Target, the archaeal small ribosomal subunit protein eS24: MELQIESKRYNPLLKRTEIHARIVHKRAATPSREDVRNLIASEFGVSKDLVIVHHIRTGFGWTVSKVYAKIYDTLEDLKRVEPEHILRKHGLIQEEVKEGV

Starting nanobody, numbered sequentially along its chain: QVQLQESGGGLVQAGGSLRLSCAASGNFFSIFEMGWYRQAPGKERELVAGISDYGYPNYADSVKGRFTISRDNAKNTVYLQMNSLKPEDTAVYYCAVDVNRDPDSYEKNIYWGQGTQVTVSS

Modelled complex:
């Protein structure tokens, strides 16, 4: 599968790069969020821990998906902005902490 | 608020050819994907071919090598060239489009044509 960047924009207020991209995967399986994170991290030369995949929209022909993703400057910037359920989906925080265990 | 105008169906003998057309008009920013489904009597609707706005086609295995999908983005029109037609290709063919409502929309917005009959006699 191939990643093609359609646009990117730096948002200085949120300290992140906002990316609209396409993934050409033809008849291959629809890419997972982790597959997309790995592709974007590799393309931009950053840790995947800085990459949030916001949306994946797959065409009904199963050949192309639209992707909206975000790359933060630092993990602290990312954790300040993204809600906890997004962080958990991306494996960026532990399971809910149970104290006294 | 999206209308699909289908044409090109009809009756043809086995081994013959037909070309389907579907033009989309109405209220949308752009078209993400266009394609064709078909439904034979007593069967479920199945994807025949789809083509992305990047021009990447996909085909059902049963039509690969015989059918060619193409699109004209200036006319918002999709075409299906059907060659070497077989009686099992007999079905109602439905145009489908998935539109973008704005430049950064990630919601599916799929519209269907009313269908055009294709009948292949032996």

All structures and outcomes here are computed, and none has been checked by experiment.

Does mutating the binder from Y to R at position 56 and D to E at position 98 disrupt its association with the target? Yes, predicted association is severely disrupted, and the starting design remains the current lead. Y56 in CDR2 rests on target V24 and V64, while D98 in CDR3 forms a salt bridge with target R57 and touches F60. The variant cannot be placed reliably, so either loss could be responsible.

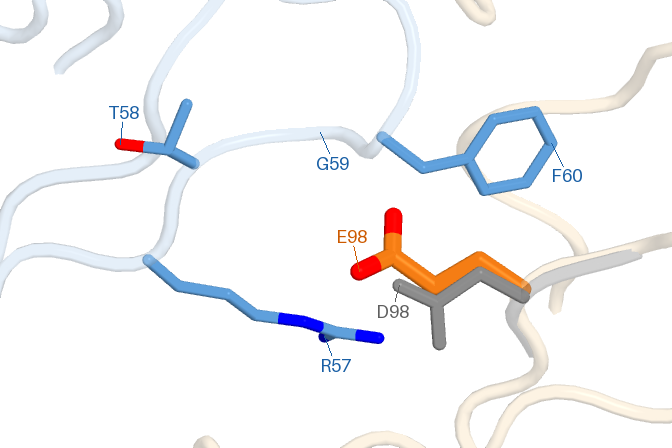
D to E at position 98, overlaid on the earlier pose near target R57 and F60, with the old side chain gray, the new one orange and target residues blue. Only one of the repeated predictions is pictured each time, with dashes for its possible hydrogen bonds; the description keeps to bonds found in a majority of the models.

Do F to Y at position 29 and S to T at position 52 make this a weaker binder? Not weaker; stronger, in fact, by prediction, and both mutations carry forward. Position 29 in CDR1 has no lasting target contact either way. T52 in CDR2 meets target V64 as serine does, and its extra methyl may suit that nonpolar neighbor, though the round does not isolate it. Binder E107 loses a backbone hydrogen bond to target R57.

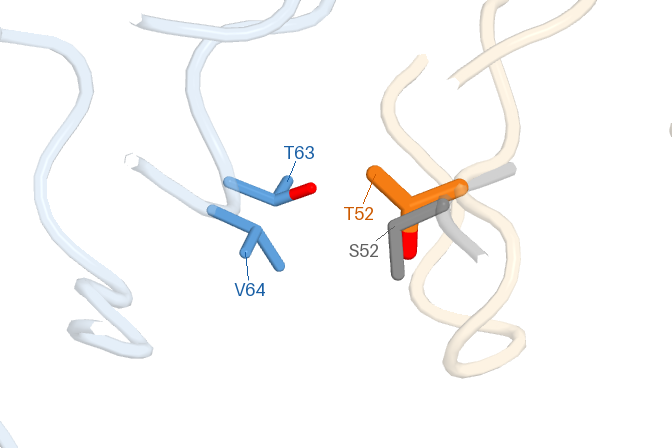
S to T at position 52, beside target T63 and V64.

Compared with the current lead, do F to K at position 32 and Y to L at position 106 improve binding? No, predicted binding declines sharply. F32 in CDR1 lies against target R57, G59, V64 and K66, while Y106 in CDR3 covers target H55, K66 and Y68 and hydrogen bonds to H20 and the V67 backbone. No dependable pose emerges, but lysine plausibly meets repulsion, and leucine lacks tyrosine's ring and hydroxyl.

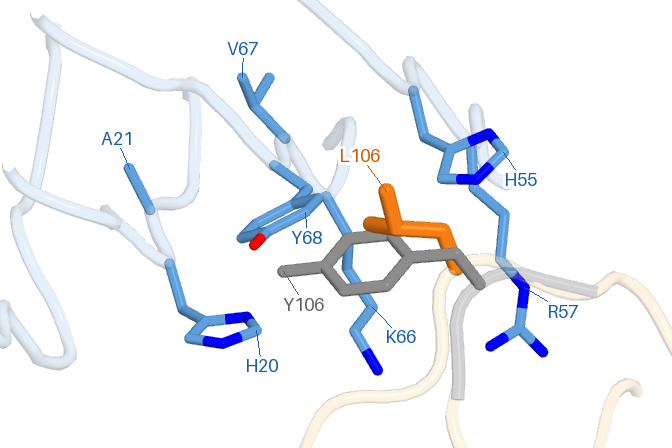
Y to L at position 106, overlaid on the earlier pose among target H20, H55 and Y68.

Do E to N at position 33 and Y to Q at position 56 disrupt association? Yes, modelled association is disrupted, and the pose becomes uncertain. E33 in CDR1 hydrogen bonds to the backbone of target F60 and G61. The shorter asparagine may not reach, and glutamine may cover the target's valines less well than Y56.

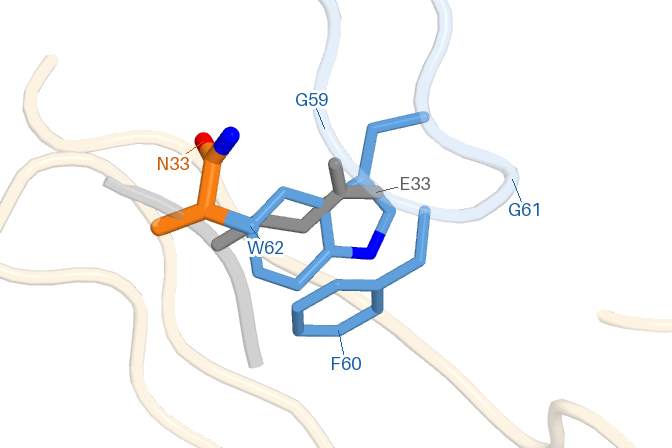
E to N at position 33, near target G59, F60 and G61.

Would E to Y at position 33 and Y to T at position 56 weaken the binder? Yes, it is predicted to be much weaker, with no trustworthy placement. Tyrosine may crowd the target loop that E33 holds, while threonine offers target V24 and V64 less surface than a ring.

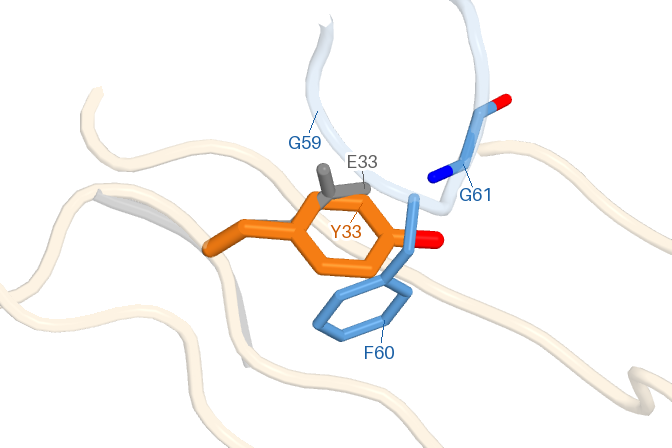
E to Y at position 33, overlaid on the earlier pose by target F60 and G61.

Does G to Y at position 35 improve binding over the current lead? No, computed binding falls steeply. G35 in CDR1 just grazes target F60. The variant's pose is unresolved, but a large side chain here probably takes space that F60 needs.

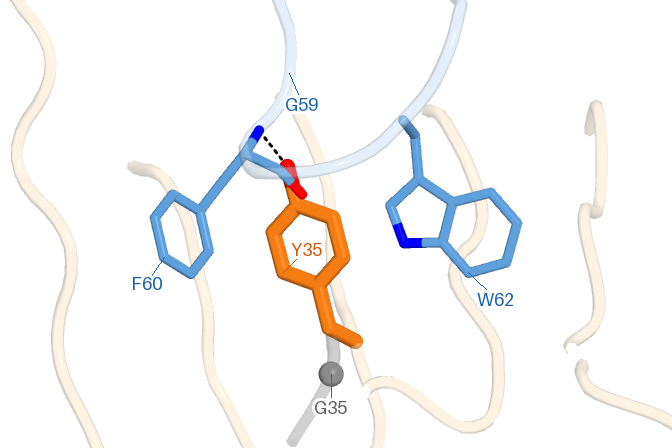
G to Y at position 35, near target G59, F60 and W62.

Does Y to W at position 106 disrupt association? Yes, predicted association suffers. Tryptophan keeps much of the packing but trades hydrogen bonds with target H20 and V67 for one with H55. Binder N100 and S105 also lose their bonds to target K66, although binder K108 gains one to the target T58 backbone. An aromatic ring alone seems insufficient here.

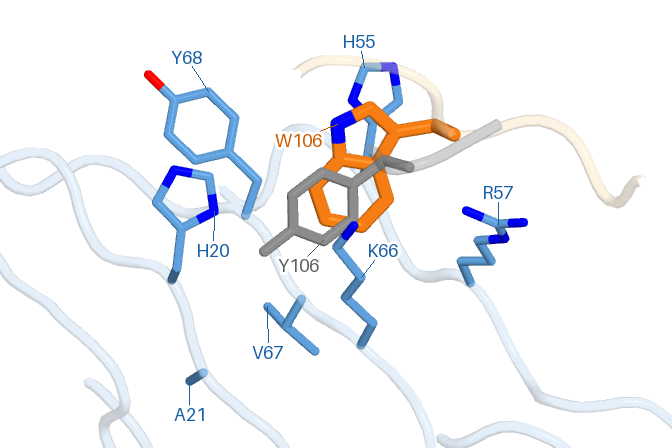
Y to W at position 106, among target H20, H55, K66 and V67.

Is the binder weaker with F to W at position 32 and K to P at position 108? Yes, it is modelled as weaker. W32 picks up target T58 but leaves V64, and P108 in CDR3 only brushes target R57. Binder T52, D53 and Y106 respectively lose packing on target V64, a salt bridge with R22 and packing on H20, suggesting that the larger ring shifts the fit.

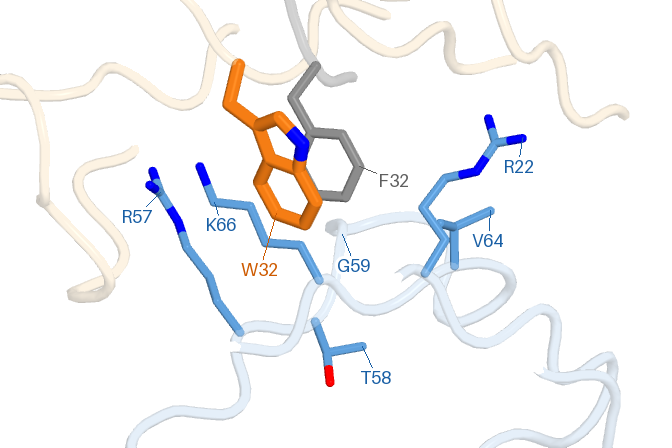
F to W at position 32, near target R57, T58, V64 and K66.

Against the current lead, do Y to L at position 54 and D to S at position 98 improve binding? No, predicted binding declines greatly, leaving no credible pose. Y54 in CDR2 leans on target R22, and serine cannot reproduce the salt bridge from D98 to target R57. That charge pair is a likely cause, though it is not tested alone.

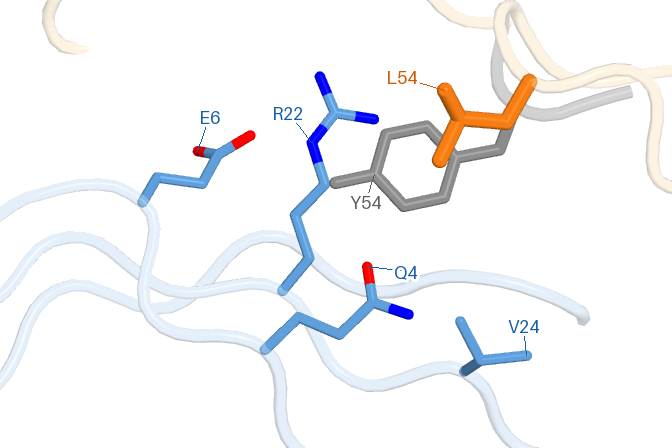
Y to L at position 54, overlaid on the earlier pose near target E6 and R22.

Do V to T at position 99 and D to Y at position 104 disrupt association? No, predicted association is promoted, and both CDR3 mutations join the current lead. T99 preserves a backbone hydrogen bond to target R57. Y104 still lies against target H20 and adds a hydrogen bond to S7, while binder F32 gains contact with target R22. These additions may explain the pair's benefit.

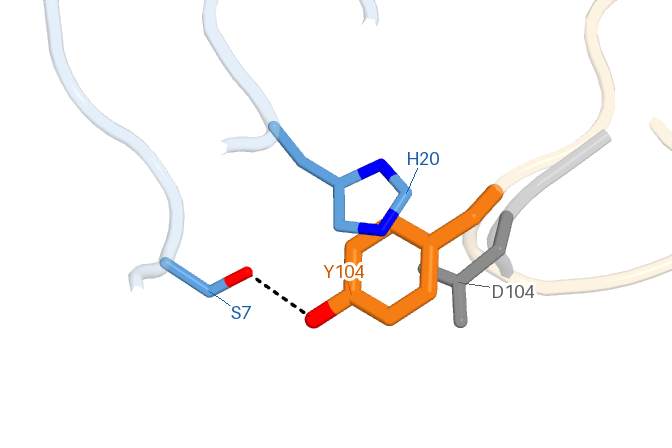
D to Y at position 104, beside target S7 and H20.

Might Y to W at position 54 and Y to H at position 56 make a weaker binder? Yes, far weaker in the prediction. In the current lead, Y54 contacts target Q4, E6 and R22; tryptophan keeps only R22 and adds V64. H56 retains target V24 and V64 but loses Y56's contacts with K26 and T63. Binder E33 also loses its bond to target G61, so the disturbance appears to spread beyond CDR2.

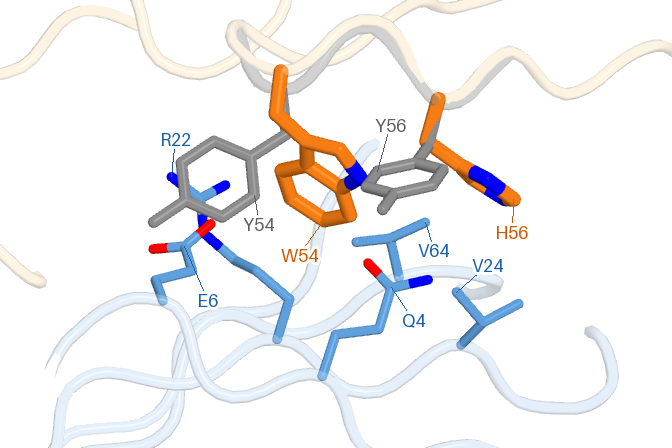
Y to W at position 54 and Y to H at position 56, with the old binder overlaid on the new pose, near target R22, V24 and V64.

Does binding improve with T to S at position 52, Y to R at position 54, Y to D at position 104 and K to R at position 108? No, computed binding declines. S52 still meets target V64, and R108 bonds to the target T58 backbone. R54 forms a salt bridge with target E6 but sits near the positive R22, and D104 loses the bond to target S7. Repulsion and the reversal of earlier mutations may outweigh the new contacts.

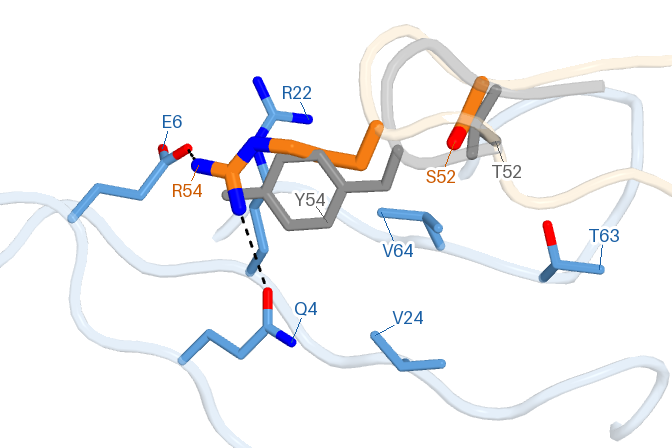
Y to R at position 54 and T to S at position 52, near target E6, R22 and V64.

Does N to D at position 100 disrupt association? No, modelled association is promoted, and the mutation is kept. This CDR3 residue's hydrogen bonds to target R57 and K66 become salt bridges. Adding negative charge with almost no change of shape apparently more than repays the loss of binder S105's backbone bond to target K66.

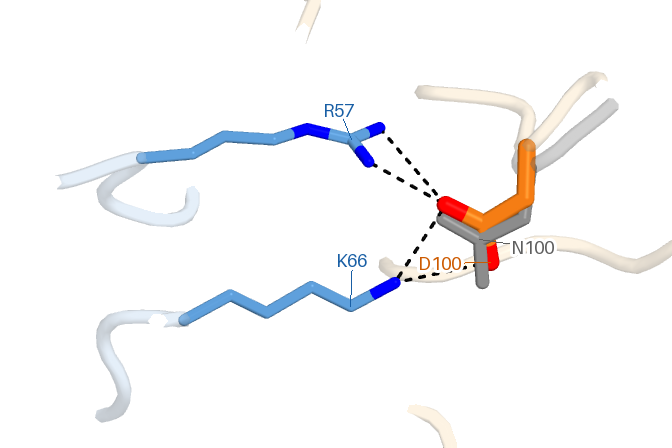
N to D at position 100, beside target R57 and K66.

Does G to L at position 55 leave the binder weaker? Not weaker, just about equivalent by prediction, so the current lead keeps glycine. Neither residue at this CDR2 position engages the target consistently, which probably explains the tolerance.

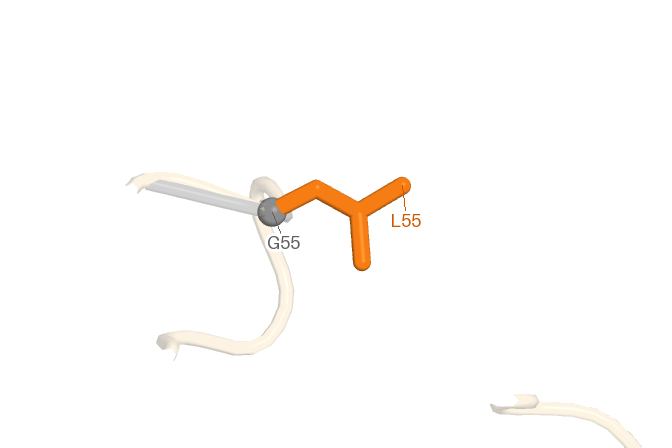
G to L at position 55, with no target residue close enough to draw.

Is binding improved by Y to G at position 54, D to E at position 102, S to D at position 105 and K to P at position 108? Yes, predicted binding improves, and this becomes the current lead. G54 gives up target E6 and R22, while binder Y56 gains hydrogen bonds to target Q4 and T63. In CDR3, position 102 still makes no steady contact, D105 keeps the backbone bond to target R57, and P108 settles against that arginine. Binder D61 loses its salt bridge with target R27. Added negative charge and a stiffer loop may help, but no single mutation can be credited.

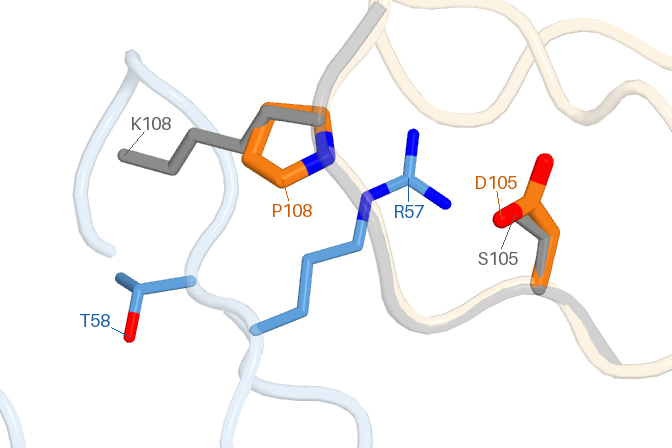
S to D at position 105 and K to P at position 108, near target R57 and T58.

Do N to G at position 58 and D to S at position 105 disrupt association? No, predicted association is essentially unaffected, and the current lead stands. S105 retains the backbone bond to target R57. Glycine in CDR2 gives up N58's packing on target R27 and T63 and its bond to the G61 backbone; the contacts do not explain why this costs so little.

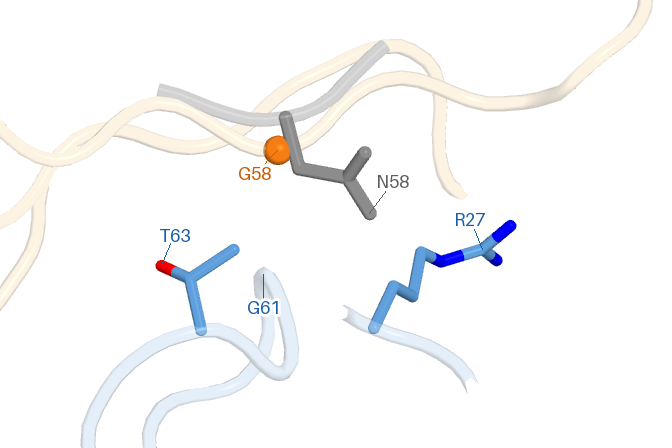
N to G at position 58, near target R27, G61 and T63.

The best design overall, predicted to bind far better than the start and with a confidently modelled interface, carries Y29, T52, G54, T99, D100, E102, Y104, D105 and P108: QVQLQESGGGLVQAGGSLRLSCAASGNFYSIFEMGWYRQAPGKERELVAGITDGGYPNYADSVKGRFTISRDNAKNTVYLQMNSLKPEDTAVYYCAVDTDREPYDYEPNIYWGQGTQVTVSS

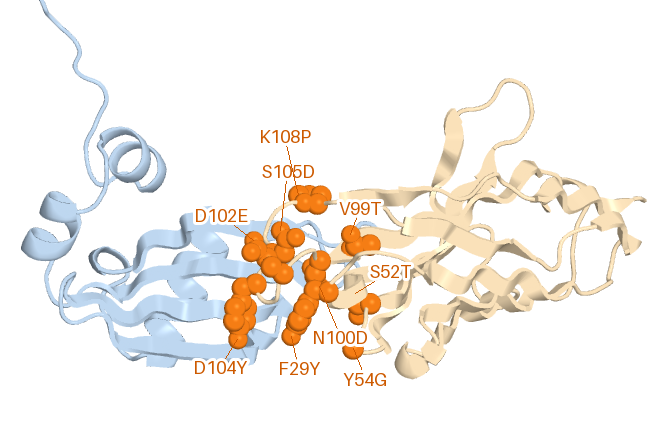
The final complex, with the target pale blue, the binder pale orange and side chains that differ from the start as orange spheres.

The predictions favor a binder that meets target R57 and K66 with short acidic side chains. D100 is the clearest case, and both rounds that replace D98 fare badly. They also favor particular rings: tyrosine at 106 against target H20 and V67 and, on the evidence of combined mutations, phenylalanine at 32 and tyrosine at 56 around target V64. Target F60 rests against binder Y37, L47 and A96, with binder E33 holding its backbone and G35 apparently leaving it room. T52 and Y104 accompany gains, while binder positions 55 and 58 look tolerant and 54 can do without a side chain. The changes to avoid are bulk at 35, tryptophan or leucine at 106 and, less certainly, replacing F32, E33, Y56 or D98, or placing positive charge beside target R22, R57 or K66.